# A nanobody against phosphoribosyl-ATP pyrophosphatase

The surface this nanobody covers on a gammaproteobacterial phosphoribosyl-ATP pyrophosphatase is mostly helical, with a short loop and a mix of charged and aromatic side chains.

Target sequence: MSETGLEYLLELQDTIESRRNASTERSYTAQLFAAGSSRIAQKVGEEGVEVAIAAAQGDRPRLKAEAADLLYHLLVLLRSQELSLEDVVTELAQRRR

Starting nanobody: EVQLVESGGGLVKPGGSLRLSCAASGRTFSRLTLAWFRQAPGKEREFVSAIIDIGLDSYADSVKGRFTISRDNAKNSLYLQMNSLRAEDTAVYYCAAVVHYGEYAGEEDFDYWGQGTLVTVSS

Predicted complex (target, then binder):
Amino acid sequence: MSETGLEYLLELQDTIESRRNASTERSYTAQLFAAGSSRIAQKVGEEGVEVAIAAAQGDRPRLKAEAADLLYHLLVLLRSQELSLEDVVTELAQRRR
Amino acid sequence: EVQLVESGGGLVKPGGSLRLSCAASGRTFSRLTLAWFRQAPGKEREFVSAIIDIGLDSYADSVKGRFTISRDNAKNSLYLQMNSLRAEDTAVYYCAAVVHYGEYAGEEDFDYWGQGTLVTVSS
Repeated sequence: MSETGLEYLLELQDTIESRRNASTERSYTAQLFAAGSSRIAQKVGEEGVEVAIAAAQGDRPRLKAEAADLLYHLLVLLRSQELSLEDVVTELAQRRR
Repeated sequence: EVQLVESGGGLVKPGGSLRLSCAASGRTFSRLTLAWFRQAPGKEREFVSAIIDIGLDSYADSVKGRFTISRDNAKNSLYLQMNSLRAEDTAVYYCAAVVHYGEYAGEEDFDYWGQGTLVTVSS
């Protein structure tokens, strides 16, 4: 069954974690973890800039793609720091009004 | 869509060097995982080297220490510097590309391919 709801983000987080232990020879995400959190953070910053540019240009298809890339790399960064999407959601929930 | 065009192949003597280039078209170059594969006469296409968007690379054991992969995102170009060439390096070399975050272990993991450039290593 295809998962197209927001629960997919939790499934994606699990997939990312499983890739931490994959061989770094030929795995993108394993190589990201091996590169370290500073390099992953740099990638997150780069994707954030691409999202802003796409939004400023009114390029909705590009904005969607760049936002997906940002979300992916943000999840990798969180896991590299032993934080989870649940931790972030908890922080956001504390700010509800 | 991504289009890939290889160049730089040719005839070279054993022990010599050659630099392959792959020009890519498209706005997504900086997000691509890029690779070189090669196919010798009568053999299956095999992995040579790959480089991901953040510059980390990997190599087949047979080429480690002799080949260097690199990319220039400003020029939308991928390179393979081949040193200490041997007769067994003779093959058609292909540039390949994909956008995904998983394994890139074999040719089935890549979506876009160039036409290939022939490298012949002979006395």

Every outcome is computed from a predicted structure, and nothing is measured. Numbering is sequential along each chain, with no antibody scheme applied. Each design modifies the best so far, called the working design.

## CDR3 and CDR2 around the target loop

Where does the A105→F design land relative to the starting nanobody?

Prediction: Below it, so the start remains the working design. In CDR3, A105 rests against target R26 and hydrogen-bonds to it through the backbone. With phenylalanine, the nanobody cannot be placed reliably, perhaps because the ring fits poorly in this starting arrangement.

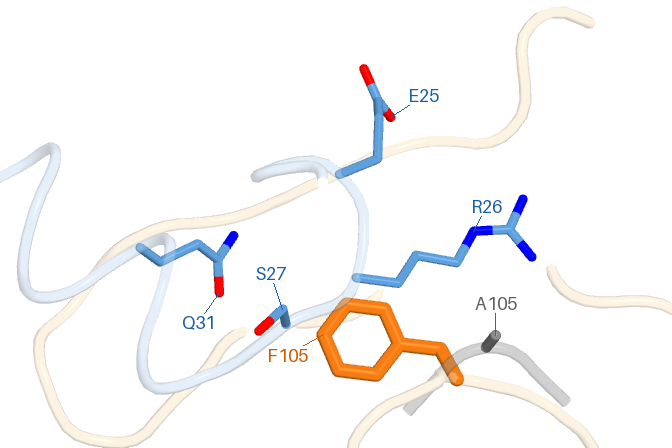
A105→F overlaid on the earlier pose, with the old side chain gray, the new one orange, and target E25, R26, S27 and Q31 blue. In every panel, a dashed line is a polar contact in that particular model; a bond that most other predictions lack is treated as absent in the text.

True or false: combining L56→F, G102→R and A105→F would boost affinity?

Prediction: True, modelled affinity rises sharply, and all three enter the working design. In CDR2, L56 lies against target Q31 and A35, whereas F56 covers target T24, Q31 and A34. R102 only grazes target Y28, losing glycine's backbone hydrogen bond to it, while F105 now meets target R26, Y28 and Q31.

The nanobody also shifts: its R31 trades a salt bridge with target D69 for bridges with target E47 and E50, and its D53 leaves target Y28. The new pose may make room for F105, but no single substitution can take the credit.

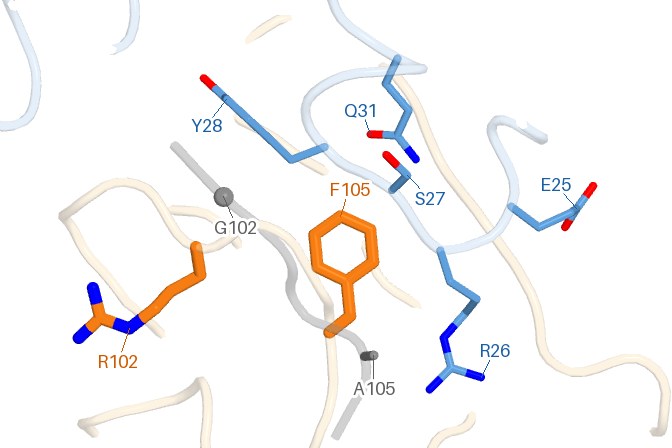
A105→F and G102→R near target R26, Y28 and Q31, with the old binder overlaid on the new pose.

Would Y101→D improve, impair or maintain binding?

Prediction: It likely impairs binding severely. Y101 in CDR3 nestles against target Y28 and Y72, and its backbone hydrogen-bonds to target D69. Aspartate gives no dependable pose, plausibly because it removes the ring and brings negative charge near that acidic residue.

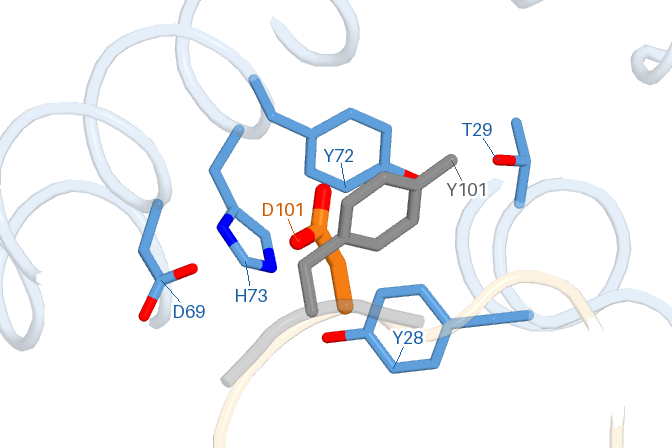
Y101→D overlaid on the earlier pose, near target Y28, D69 and Y72.

What's the binding verdict on S58→N?

Prediction: Unfavorable, with much weaker binding expected. S58 in CDR2 touches target E25 and hydrogen-bonds to its backbone. Asparagine bonds to target Q31 instead, and binder I54 loses a backbone hydrogen bond to target R39. The shorter serine may fit better beside the target loop.

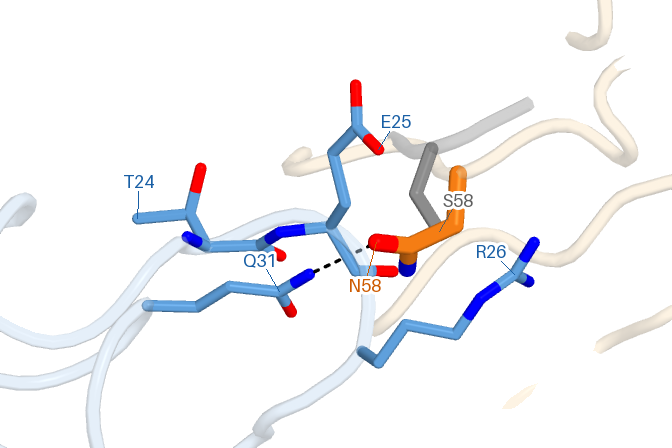
S58→N beside target T24, E25, R26 and Q31.

Where does Y104→G land relative to the working design?

Prediction: On par, and the substitution is not kept. Y104 in CDR3 hydrogen-bonds to target R19, while glycine merely brushes target R26. Both the ring and its hydrogen bond appear dispensable in this pose.

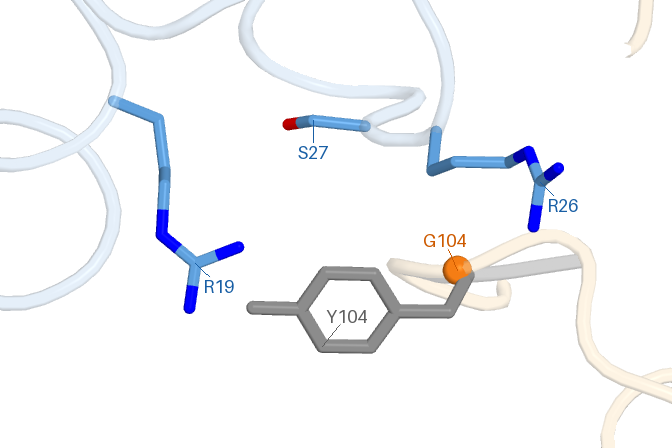
Y104→G near target R19, R26 and S27.

True or false: I52→N, Y59→R and E103→V together would raise affinity?

Prediction: False; computed affinity falls steeply. In CDR2, position 52 exchanges packing against target Y28 for a hydrogen bond to target Q31, and position 59 loses its faint contact with target E25. In CDR3, E103 forms a salt bridge with target R19, hydrogen bonds to target S27 and T29, and a backbone bond with target Y28. Valine only skims target R26.

The pose moves, bringing binder D53 and I54 onto target Y28 but drawing binder F47 off target R26 and binder F56 off target A34. Losing the glutamate network is a plausible cause, though the three substitutions cannot be separated.

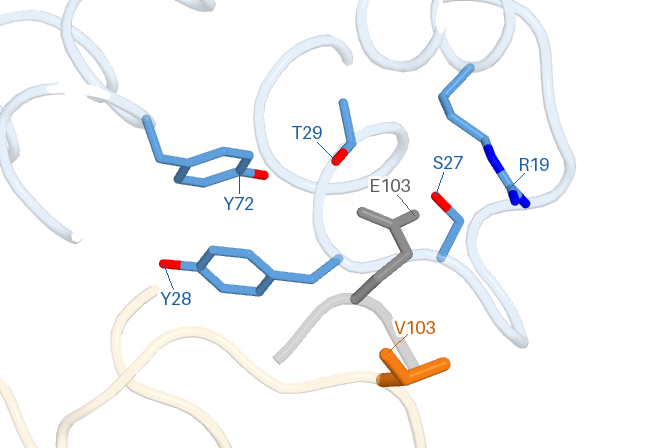
E103→V among target R19, S27, Y28 and T29.

Is F105→S likely to improve, impair or maintain binding?

Prediction: It is expected to impair binding greatly. The binder's ring spans target R26, Y28 and Q31, whereas serine offers just a backbone hydrogen bond to target R26. Binder E103 also loses its backbone bond with target Y28. Gains elsewhere, including a hydrogen bond from binder D53 to that tyrosine, apparently cannot replace the packing.

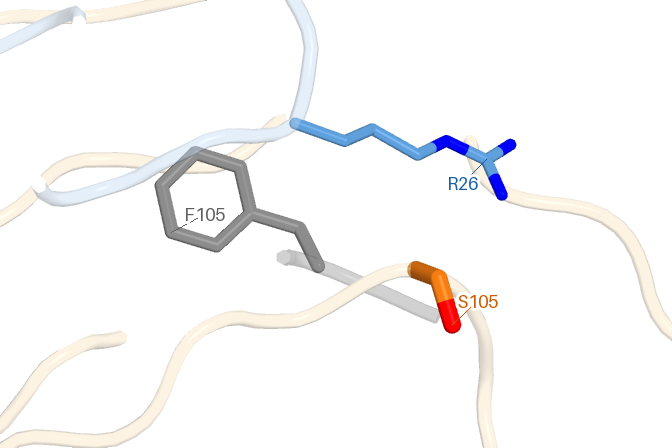
F105→S beside target R26, with the old binder overlaid on the new pose.

## The target helices and their loop edge

What's the verdict on Y101→H?

Prediction: Unfavorable, with far weaker modelled binding. Like the binder's tyrosine, histidine lies against target Y28 and Y72 and has a hydrogen bond to target D69. It even adds contact with target H73. These contacts do not explain the drop, but an aromatic ring alone seems insufficient.

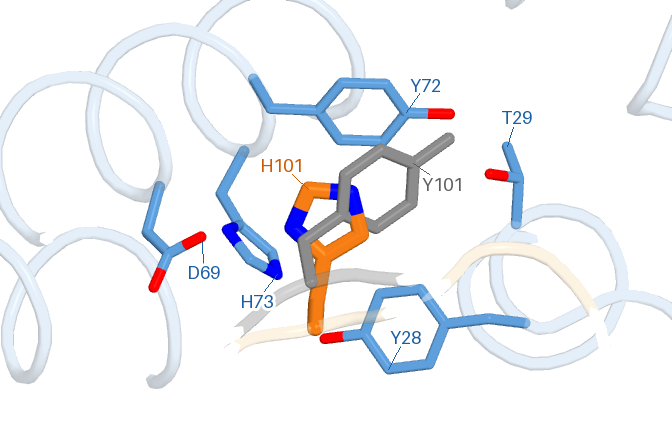
Y101→H among target Y28, D69, Y72 and H73.

Where does F56→K rank against the working design?

Prediction: Below it. The binder's phenylalanine covers target T24, Q31 and A34, and lysine retains only the glutamine contact. A broad nonpolar ring probably suits this uncharged patch better than a flexible, charged chain.

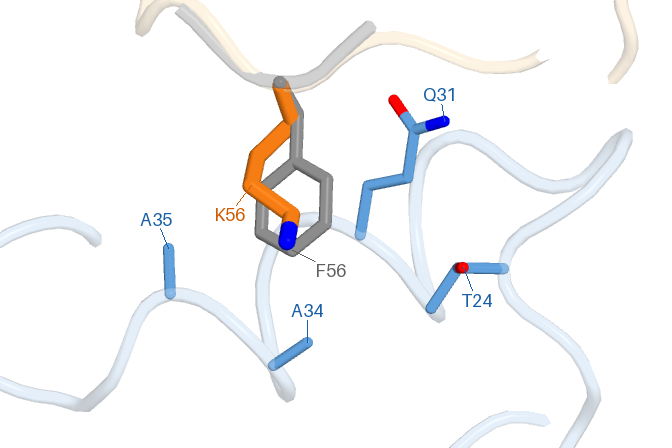
F56→K near target T24, Q31, A34 and A35.

True or false: Y101→G would strengthen binding?

Prediction: False; predicted affinity drops sharply. Glycine has no side chain to replace the binder's tyrosine against target Y28 and Y72, and no trustworthy pose emerges. Lost packing and a floppier CDR3 could both contribute.

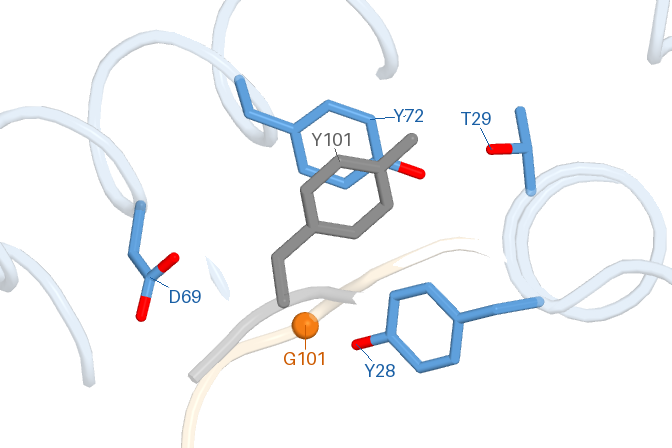
Y101→G near target Y28, T29, D69 and Y72.

Does F105→T improve, impair or maintain binding?

Prediction: It likely impairs binding severely. Threonine scarcely reaches target R26 and lacks the ring's contacts with target Y28 and Q31. Binder E103 rearranges its hydrogen bonds, and binder Y104 loses its bond to target R19. As with serine, a small polar side chain seems unable to fill this space.

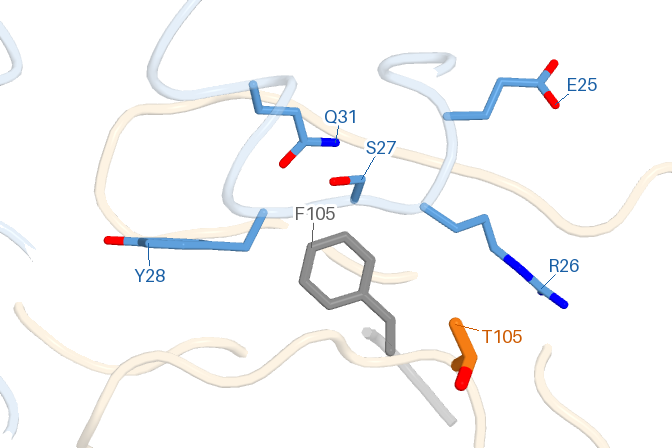
F105→T beside target R26, Y28 and Q31.

What's the binding verdict on H100→K?

Prediction: Unfavorable, with much weaker binding expected. H100 in CDR3 sits against target A65 and D69 and hydrogen-bonds to the latter. Lysine could in principle pair with that aspartate, yet hardly contacts it. Histidine's shape and bonding geometry may matter more here than a full positive charge.

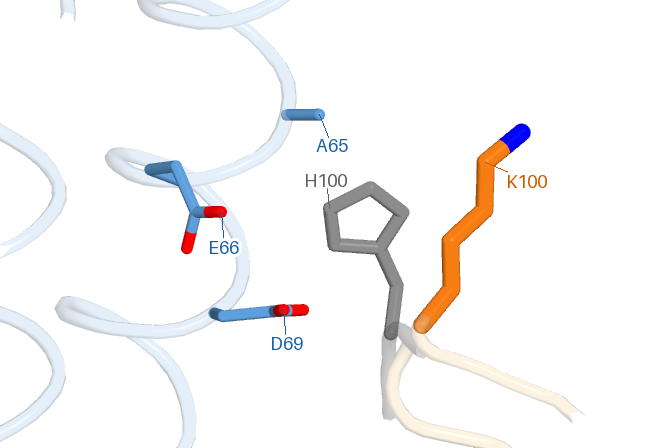
H100→K facing target A65, E66 and D69.

## Around target Y28

Where does D53→Y land relative to the working design?

Prediction: Far below it. D53 in CDR2 leans on target K43 and forms a salt bridge with it, although it also lies near the like-charged target E46. Tyrosine leaves the nanobody's placement uncertain. The lost bridge or added bulk may outweigh any relief from repulsion.

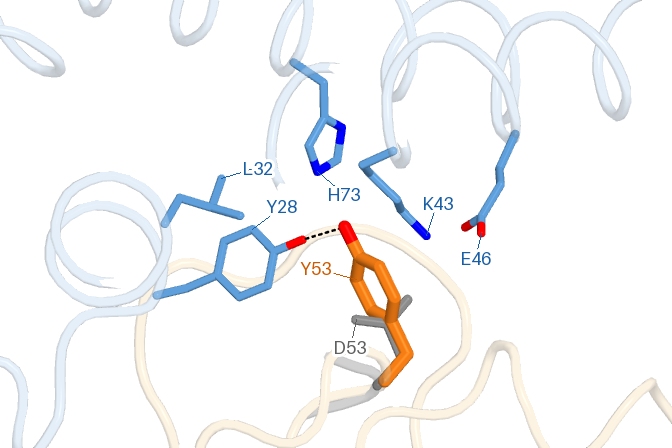
D53→Y near target Y28, K43 and E46.

True or false: combining R27→K, Y101→T and F105→Y would boost affinity?

Prediction: False; modelled affinity is far lower. In the working design, R27 in CDR1 sits near the similarly positive target R62, while binder Y101 and F105 both press against target Y28. The variant has no reliable pose from which to read contacts. The other results at position 101 make threonine a suspect, but the individual effects remain unknown.

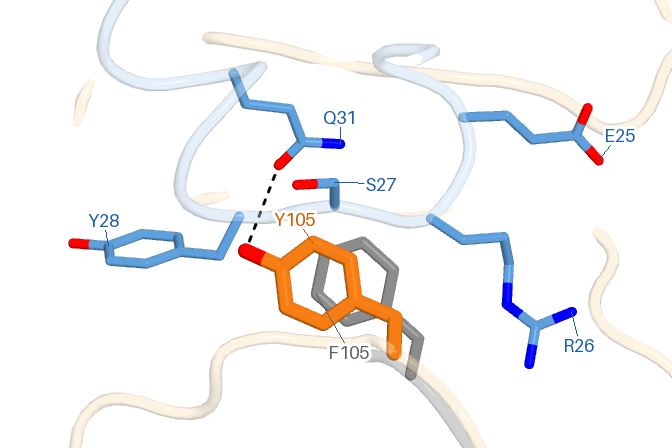
F105→Y beside target R26, Y28 and Q31.

Should V98→R improve, impair or maintain binding?

Prediction: It likely improves binding, and R98 joins the working design. V98 in CDR3 makes no consistent target contact, and arginine only grazes target Y28. Elsewhere, binder S58 gains a hydrogen bond to target Q31, and binder E103 gains one to the backbone of target T29. The benefit may be indirect, through a small adjustment of the binding loops.

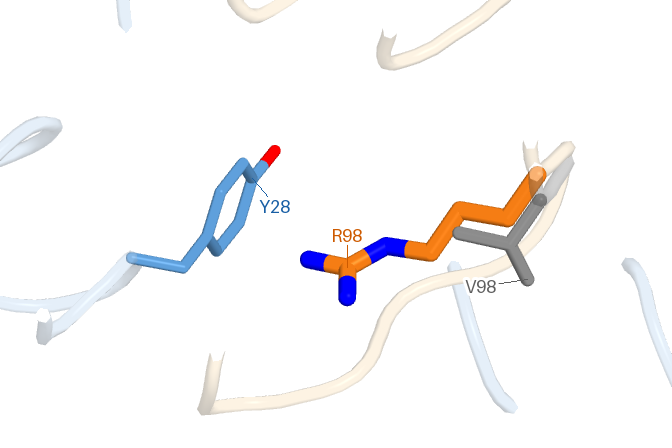
V98→R near target Y28.

What's the verdict on I52→S?

Prediction: Favorable, with stronger binding expected, so S52 is carried forward. Serine keeps isoleucine's contact with target Y28 and adds a hydrogen bond to target Q31, while binder S58 loses its own. Binder D53 and I54 settle against target Y28, the aspartate also hydrogen-bonding to it. That aspartate moves clear of target E46 and keeps its salt bridge to target K43, though it no longer packs there.

A smaller residue may let CDR2 close around the target tyrosine. Asparagine at position 52 comes with similar contacts in a far poorer design carrying two other substitutions, so these contacts guarantee no gain.

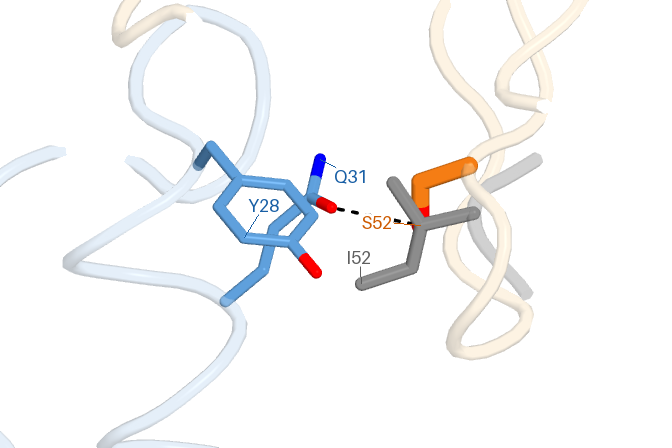
I52→S beside target Y28 and Q31.

## The whole interface

The best design overall carries I52→S, L56→F, V98→R, G102→R and A105→F. It is predicted to bind far better than the start, and its interface is modelled with confidence.

Final nanobody: EVQLVESGGGLVKPGGSLRLSCAASGRTFSRLTLAWFRQAPGKEREFVSAISDIGFDSYADSVKGRFTISRDNAKNSLYLQMNSLRAEDTAVYYCAARVHYREYFGEEDFDYWGQGTLVTVSS

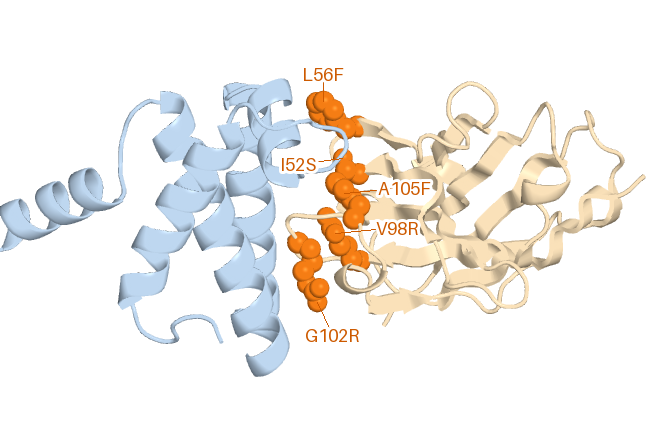
The final complex, with the target pale blue, the binder pale orange, and side chains that differ from the start as orange spheres.

The predictions favor a binder that surrounds target Y28 with CDR2 and CDR3. That means tyrosine at binder position 101, reaching target Y72, and phenylalanine at 105 beside target R26, although the latter is unfavorable when added alone to the start. Small, polar S52 accompanies close packing by binder I54, while binder F56 covers the neighboring patch around target Q31 and A34.

Around this core, the favored polar pairings are binder D53 with target K43, binder H100 with target D69, and probably binder E103 with target R19, S27 and T29. Serine is preferred at binder position 58 and arginine at 98, whereas 104 tolerates losing its side chain.

The predictions discourage replacing binder Y101, even with histidine, or shrinking F105 to a small polar residue. They also argue against lysine at binder position 56 or 100, tyrosine at 53 and asparagine at 58.